# Fitting a helical minibinder to a LytTR-type domain

How do you cover oily side chains while satisfying the polar groups right beside them? That is the problem posed by this site on an HTH LytTR-type domain-containing protein from Paenibacillaceae, where loops, strands and a helix mix hydrophobic surface with hydrogen-bonding groups.

Target sequence: MHQPVTRDRNNESEVIMMDMAEVLYIQTEDGAVVFHTSSGRVYPLVPSLSMYSKHIEALGFYKLDRTNLVNMRKLKDFDEKRGLVYFDETSSADRQSAIVAFMNIGKLKDLITSWIERNLK

Starting binder, 70 residues: DLERLFQQFAYLSELREQLKSLLAAESDDDDEIKEDIKFIRIGISRTKKHIRKAEKKLGMSGVFENIIDQ

Structure prediction before any mutation:
Amino acid sequence: MHQPVTRDRNNESEVIMMDMAEVLYIQTEDGAVVFHTSSGRVYPLVPSLSMYSKHIEALGFYKLDRTNLVNMRKLKDFDEKRGLVYFDETSSADRQSAIVAFMNIGKLKDLITSWIERNLK
Amino acid sequence: DLERLFQQFAYLSELREQLKSLLAAESDDDDEIKEDIKFIRIGISRTKKHIRKAEKKLGMSGVFENIIDQ
């Protein structure tokens, strides 16, 4: 599944067709919807998180916090104490992370760890 | 290129179908649907703008104006 995105927040640059399987997570940031990829940020033309949630659930995206949609197929690590999931195994300060809602960590822990175990094989 | 232009037309058509469905389901008390309609209209406007840019780069300005200006 592909979605049109641009590399700038205002959608003024050239449109590229983003393969949603390569998106790590989607996050609302300062009133914009941002697709986070291994090569950086891209910005969809429809600026609404809710518009994507139903369409990409079948691709393995799941809401871990009110403000995100996380590609569970890309998860590699989970810090339960901080409520953060990660998309690479290296514990560098630069690794990308997504938030797990504090109140839902207990409910989501088994789901998250099950996906990580599957992804690491 | 021309393939990317047709992908944008397909996307415009998809957004218009979503808008049609949202408008048919709209009620006075459903603020979530009203917000979704607002964002779909923004997406339609941005898609039209990018289609027109792509037409200009390809030397096809105005060729598909009937489809763009619905």
């Amino acid at each position: 599944m592909h979605q049109p995105v641009t590399r700038d927040r205002n959608n003024e640059s050239e449109v590229i067709m983003m393969d949603m399987a390569e998106v790590l997570y989607i996050q609302t940031e300062d009133g914009a919807v941002v697709f986070h990829t291994s090569s950086g940020r891209v910005y969809p033309l429809v600026p609404s998180l809710s518009m994507y949630s139903k369409h990409i659930e079948a691709l393995g995206f799941y809401k871990l916090d009110r403000t995100n949609l996380v590609n569970m197929r890309k998860l590699k690590d989970f810090d339960e104490k901080r409520g953060l999931v990660y998309f690479d195994e290296t514990s560098s300060a630069d690794r990308q992370s997504a938030i797990v809602a504090f109140m839902n960590i207990g409910k989501l822990k088994d789901l998250i760890t099950s996906w990580i175990e599957r992804n690491l094989k | 290129d021309l393939e990317r232009l047709f992908q944008q037309f397909a996307y415009l058509s998809e957004l218009r179908e979503q808008l049609k469905s949202l408008l048919a389901a709209e009620s006075d008390d459903d603020d979530e649907i009203k917000e979704d309609i607002k964002f779909i209209r923004i997406g339609i406007s941005r898609t039209k703008k990018h289609i027109r840019k792509a037409e200009k780069k390809l030397g096809m300005s105005g060729v598909f104006e009937n489809i763009i200006d619905q």

All structures and outcomes here are computed, and none has been confirmed by experiment. Each variant makes substitutions in the current lead, the best binder so far, and is compared with it.

## 1. Positions 39, 43 and 46

Is p.Phe39Tyr/p.Gly43Leu/p.Arg46Val tolerated without loss of predicted affinity?

Result: No, predicted affinity falls sharply. In the lead's second helix, Phe39 rests on target Pro47 and Ser48, Gly43 grazes target Leu45 and Val46, and Arg46 hydrogen-bonds to target Asn11 and the Leu45 backbone. Valine cannot make those bonds, but the variant has no reliable pose, and any of the substitutions could be responsible.

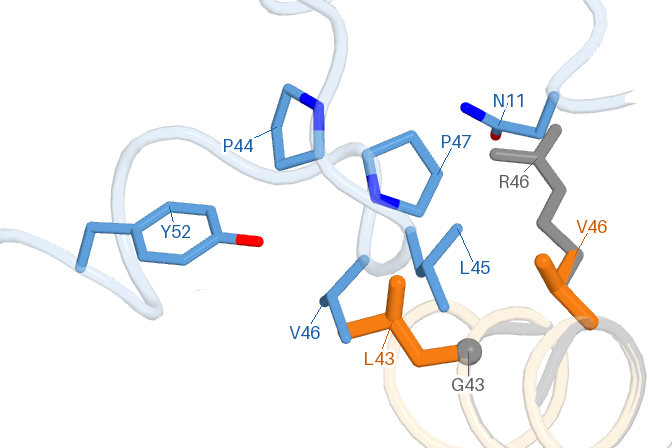
Binder p.Arg46Val/p.Gly43Leu overlaid on the lead's pose, with old side chains gray, new ones orange, and target residues including Asn11, Leu45 and Val46 blue. Here and below, any dashes link polar atoms that lie close in one sampled model; a bond that most other predictions lack is treated as absent in the text.

## 2. Positions 11 and 40

Should I expect p.Tyr11Arg/p.Ile40Leu to boost binding?

Result: No, expect a steep decline. Binder Tyr11 normally covers target Pro4, while binder Ile40 meets target Met51. A charge beside proline or a differently branched side chain beside methionine may spoil that fit, though the new arrangement is uncertain.

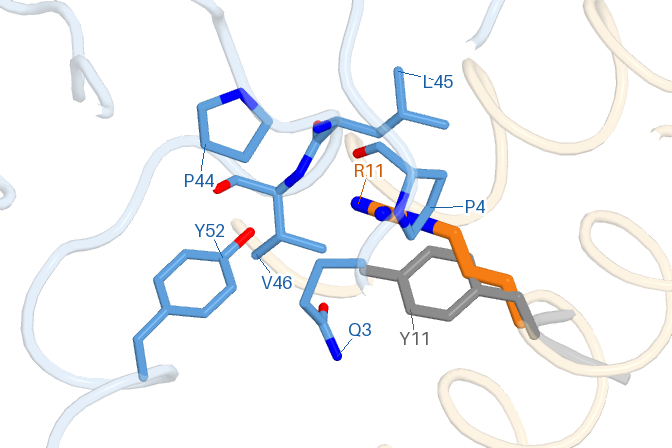
Binder p.Tyr11Arg overlaid on the lead's pose, near target Gln3, Pro4 and Leu45.

## 3. Positions 4, 11 and 50

If the current lead acquires p.Arg4Ile/p.Tyr11Phe/p.His50Tyr, which way does modelled binding move?

Result: Downward, the prediction says. Binder Arg4 and His50 hydrogen-bond to the target backbone at Val15 and Asn11, respectively. Isoleucine cannot keep the first bond and tyrosine may misalign the second, while position 11 loses its hydroxyl. No dependable pose emerges to test these ideas.

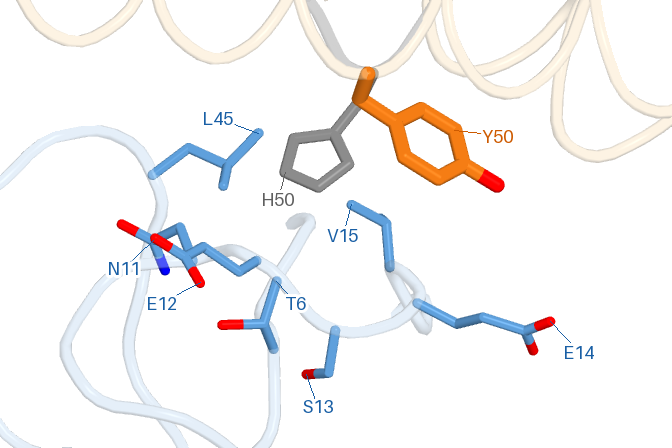
Binder p.His50Tyr beside target Asn11, Val15 and Leu45.

## 4. Positions 8 and 11

Does p.Gln8Thr/p.Tyr11Thr improve predicted recognition of the target?

Result: No, computed recognition is far worse. Binder Gln8 only skims the target, whereas Tyr11 lies against target Pro4. Threonine may be too short to replace that ring, and it also favors helices less than glutamine does. The variant cannot be placed with confidence.

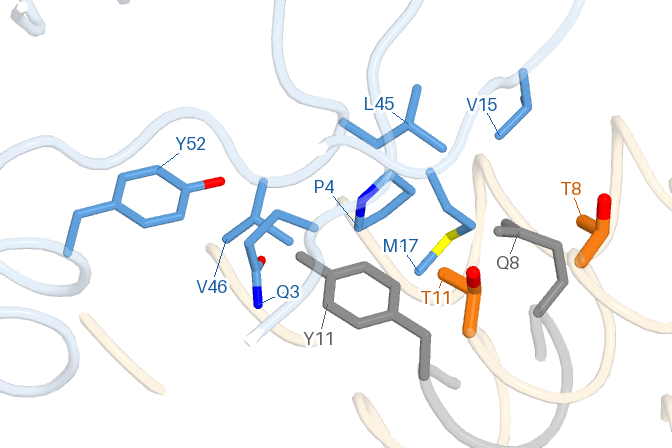
Binder p.Gln8Thr/p.Tyr11Thr near target Pro4, Val15 and Met17.

## 5. Position 53

If I introduce p.Lys53Arg, what happens to predicted binding?

Result: Predicted binding stays about level, and the lead keeps lysine. Both side chains donate a hydrogen bond to the backbone of target Glu12, so either long, basic residue seems adequate.

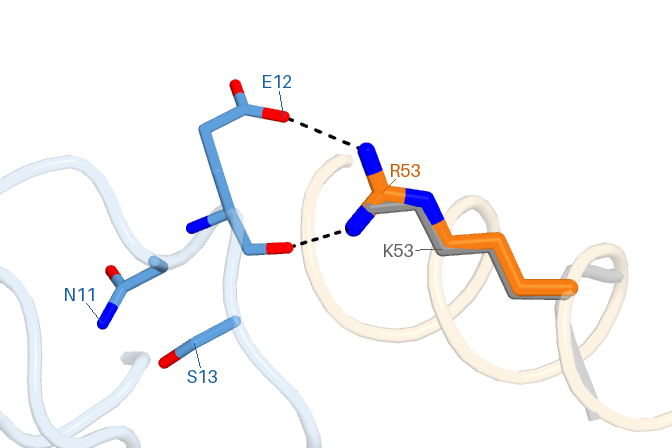
Binder p.Lys53Arg beside target Asn11, Glu12 and Ser13.

## 6. Positions 15 and 39

Can the binder take p.Leu15Met/p.Phe39Met without losing modelled affinity?

Result: No, a large loss is predicted. In the lead, Leu15 touches target Val46, and Phe39 touches target Pro47 and Ser48. Methionine keeps both positions hydrophobic, so shape or flexibility may matter, but without a trustworthy pose the cause remains open.

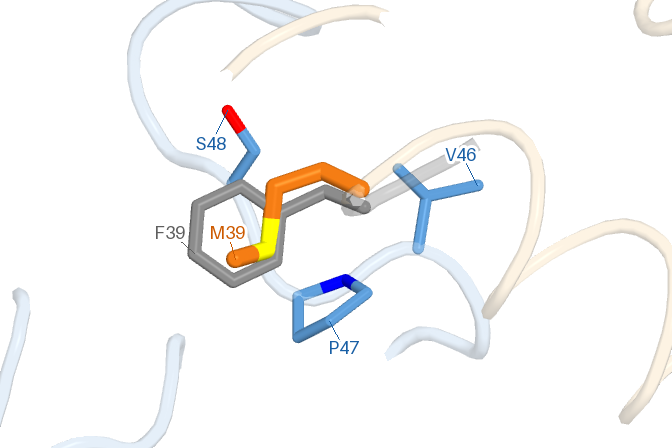
Binder p.Phe39Met near target Val46, Pro47 and Ser48.

## 7. Position 43

Should I expect a binding boost from p.Gly43Phe?

Result: No, expect a severe drop. Binder Gly43 lies close to target Leu45 and Val46, and this substitution alone leaves the complex without a convincing arrangement. Glycine's lack of a side chain probably lets the helix approach where a ring would collide.

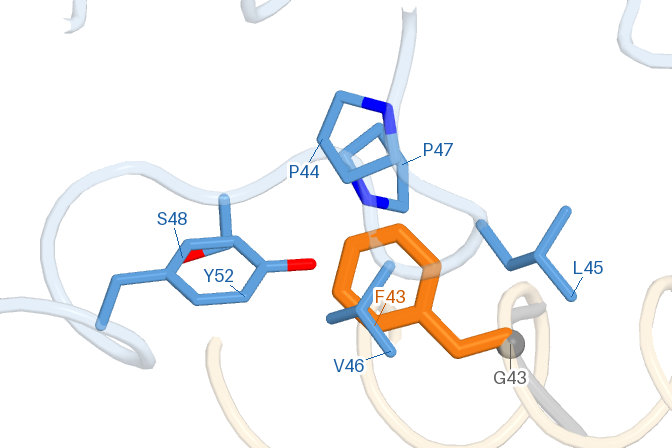
Binder p.Gly43Phe overlaid on the lead's pose, near target Leu45, Val46 and Pro47.

## 8. Position 36

Supposing the lead gains p.Asp36Phe, where does computed binding go?

Result: Down, by prediction. Binder Asp36 hydrogen-bonds to target Ser50 and leans on Met51. Phenylalanine touches both but cannot form the bond, suggesting that hydrophobic contact is a poor trade for polar pairing here.

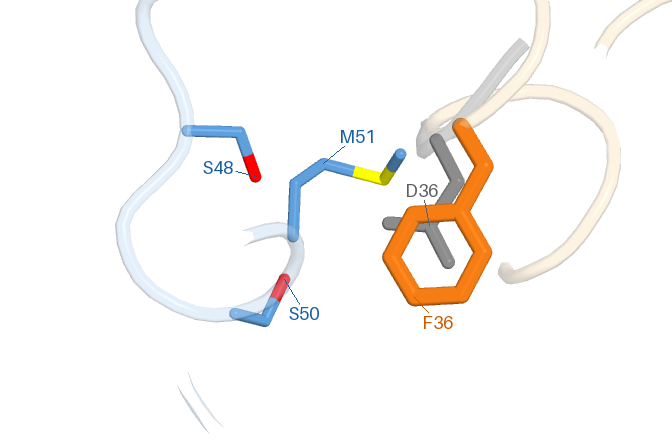
Binder p.Asp36Phe beside target Ser48, Ser50 and Met51.

## 9. Position 45

Does p.Ser45Ala confer better modelled recognition?

Result: No, predicted recognition is essentially unaffected, and serine stays. Neither side chain makes a lasting contact with the target from this spot on the binder's second helix, which fits the flat outcome.

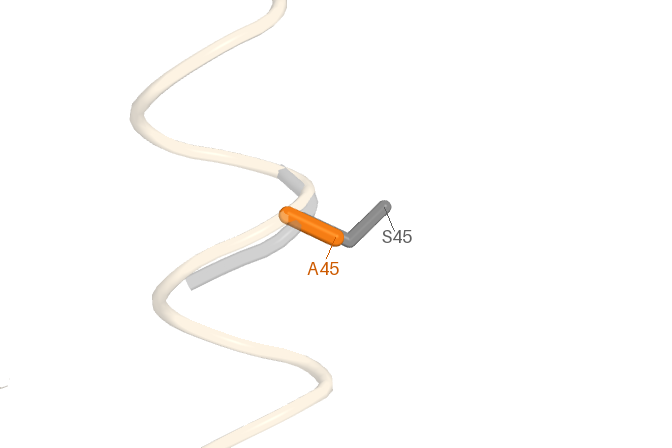
Binder p.Ser45Ala, with no target residue close enough to draw.

## 10. Positions 7, 36 and 50

What happens to predicted binding if I make p.Gln7Trp/p.Asp36Tyr/p.His50Val?

Result: Modelled binding decreases greatly. Binder Gln7 only brushes target Met17, but Asp36 bonds to target Ser50 and His50 to the target's Asn11 backbone. Disrupting those polar links could explain the drop, as could tryptophan's bulk. The new pose is too uncertain to tell.

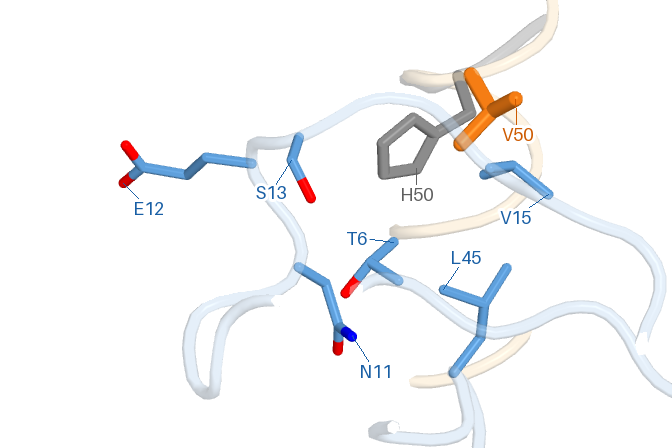
Binder p.His50Val overlaid on the lead's pose, near target Asn11, Val15 and Leu45.

## 11. Position 39

Is p.Phe39Ala tolerated with no cost in predicted affinity?

Result: Yes, and predicted affinity even improves greatly, making this the current lead. Alanine still meets target Pro47 and Ser48. New contacts appear elsewhere: binder Tyr11, Leu22 and Glu32 reach target Leu45, Met51 and Ser50, respectively.

The ring may have been propping the surfaces apart. That would also fit the poor showing of variants with tyrosine or methionine here, although both carry other substitutions.

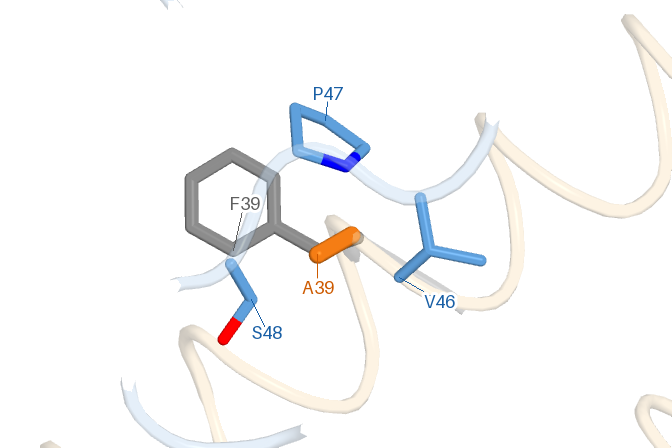
Binder p.Phe39Ala beside target Val46, Pro47 and Ser48.

## 12. Positions 14 and 20

Should I expect p.Glu14Met/p.Lys20Arg to strengthen binding?

Result: Yes, a boost is predicted, and both join the lead. Neither position steadily touches the target before or after, so direct contacts do not explain the gain. Elsewhere, binder Gln7 now meets target Met17 and binder Gln18 hydrogen-bonds to target His55, while the recent contacts from Tyr11 to target Leu45 and Glu32 to target Ser50 disappear. The first helix may be settling differently.

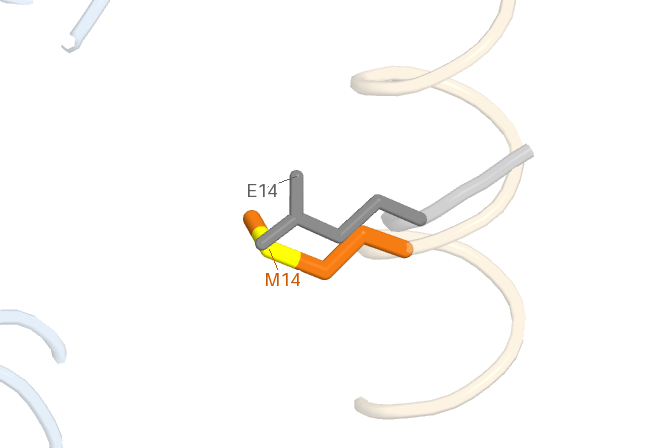
Binder p.Glu14Met, with no target residue near enough to show.

## 13. Positions 22 and 36

If the lead picks up p.Leu22Lys/p.Asp36Arg, which direction does modelled binding take?

Result: Steeply downward, according to the prediction. Both lead residues touch target Met51, and Asp36 by now hydrogen-bonds to target Ser48 and Ser50 and forms a salt bridge with target Lys54. Arginine could repel that lysine, while Lys22 would bring charge to an oily contact. Both are inferences, since no reliable pose results.

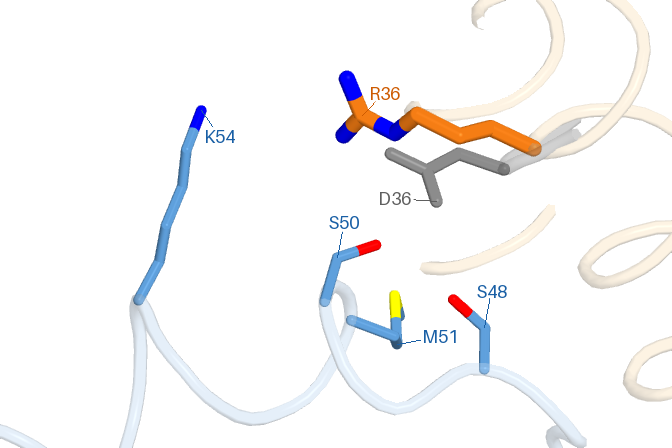
Binder p.Asp36Arg near target Ser48, Ser50, Met51 and Lys54.

## 14. Positions 4, 8 and 65

Does p.Arg4Leu/p.Gln8Leu/p.Glu65Asp improve computed recognition?

Result: Yes, predicted recognition improves, and all three carry forward. Binder position 4 trades a salt bridge with target Glu14 and a bond to the Val15 backbone for hydrophobic contact with target Met17. Binder Leu8 only grazes target Pro4 and Val15, where Gln8 sat against Val15, and binder Tyr11 gains a hydrogen bond to target Gln3.

Position 65, on the third helix, has no steady contact either way. Pairing leucine with methionine plausibly helps, but its contribution is not isolated.

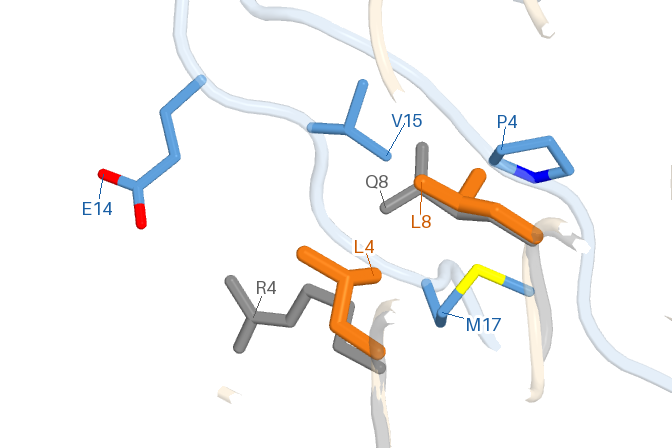
Binder p.Arg4Leu/p.Gln8Leu near target Pro4, Glu14, Val15 and Met17.

## 15. Positions 15 and 18

Say I introduce p.Leu15Phe/p.Gln18Tyr: what happens to predicted binding?

Result: Predicted binding decreases, so the lead stands. Binder Phe15 keeps target Val46 and adds Met51, while Tyr18 keeps target Met51 but loses the bond to His55. Binder Tyr11 swaps its bond to target Gln3 for one to the His2 backbone and rests against target Gln3 and Met17. Binder Leu4 and Leu22 lose target Met17 and Met51, respectively. The larger rings seem to displace useful contacts.

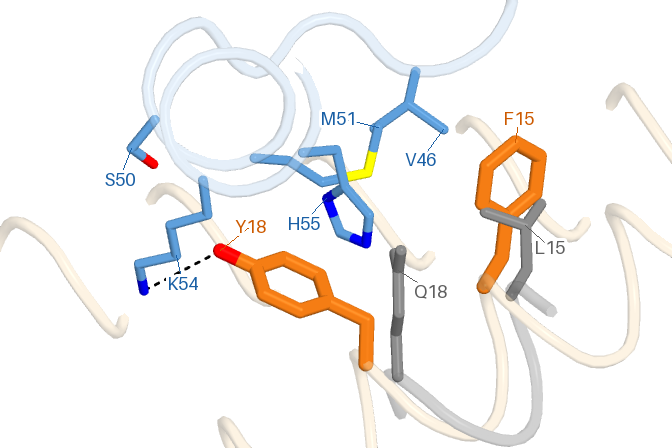
Binder p.Leu15Phe/p.Gln18Tyr near target Val46, Met51 and His55.

## 16. Positions 36 and 43

Is p.Asp36Met/p.Gly43Leu tolerated without a loss in computed affinity?

Result: No, predicted affinity falls. Binder Leu43 nestles against target Leu45, Val46 and Met51, but Met36 keeps none of aspartate's contacts. Binder Ala39, His50 and Lys57 gain target Met51, Leu45 and Glu14, respectively, while binder Tyr11, Leu15 and Leu22 lose target Gln3, Val46 and Met51. Leucine may fit only by shifting the binder, though its effect cannot be separated from losing Asp36.

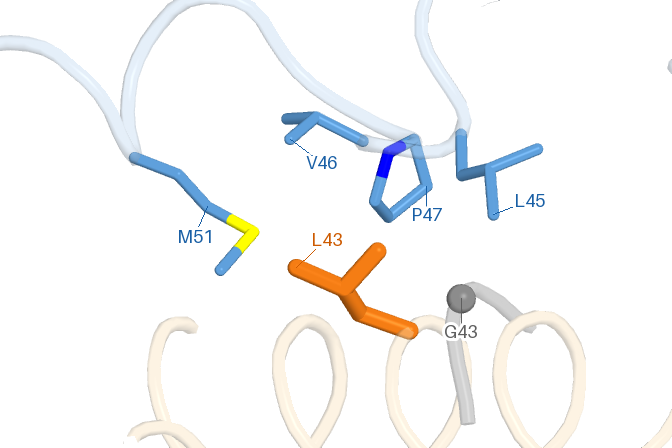
Binder p.Gly43Leu beside target Leu45, Val46, Pro47 and Met51.

## What this target wants

The best design is variant 14, which carries p.Arg4Leu/p.Gln8Leu/p.Glu14Met/p.Lys20Arg/p.Phe39Ala/p.Glu65Asp. Its interface is confidently modelled, and its predicted binding is far better than the start's.

Final sequence: DLELLFQLFAYLSMLREQLRSLLAAESDDDDEIKEDIKAIRIGISRTKKHIRKAEKKLGMSGVFDNIIDQ

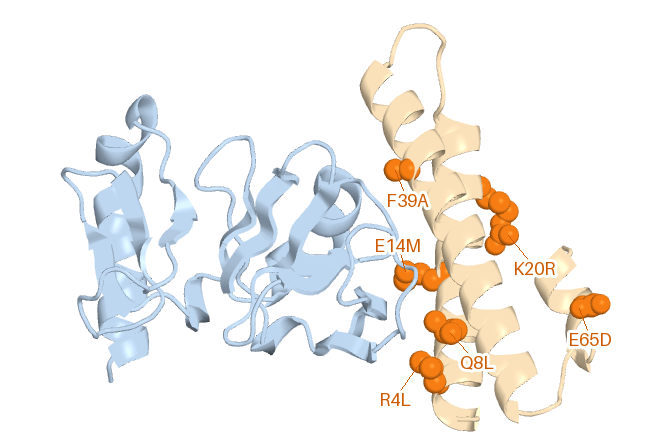
The final complex, with the target pale blue, the binder pale orange and side chains that differ from the start as orange spheres.

The predictions favor a close fit by two helices with modest hydrophobic side chains. Binder Leu15, Leu22 and Ile40 cover target Val46 and Met51, binder Ile42 meets target Pro47, and binder Leu4 meets target Met17. Small residues suit the target's Leu45 to Ser48 loop: alanine at binder position 39 is the clearest single gain, and glycine remains preferred at 43.

Around that center, the favored design keeps acidic Asp36 for target Ser48, Ser50 and Lys54, aromatic Tyr11 for target Gln3 and Pro4, and polar Gln18 for target His55. Binder Arg46, His50 and either lysine or arginine at 53 hydrogen-bond to the target backbone. Support for positions 11, 18, 46 and 50 is less direct, because they change only in combination. Above all, the predictions favor avoiding bulk at 39 and 43 and hydrophobic or positive replacements for Asp36.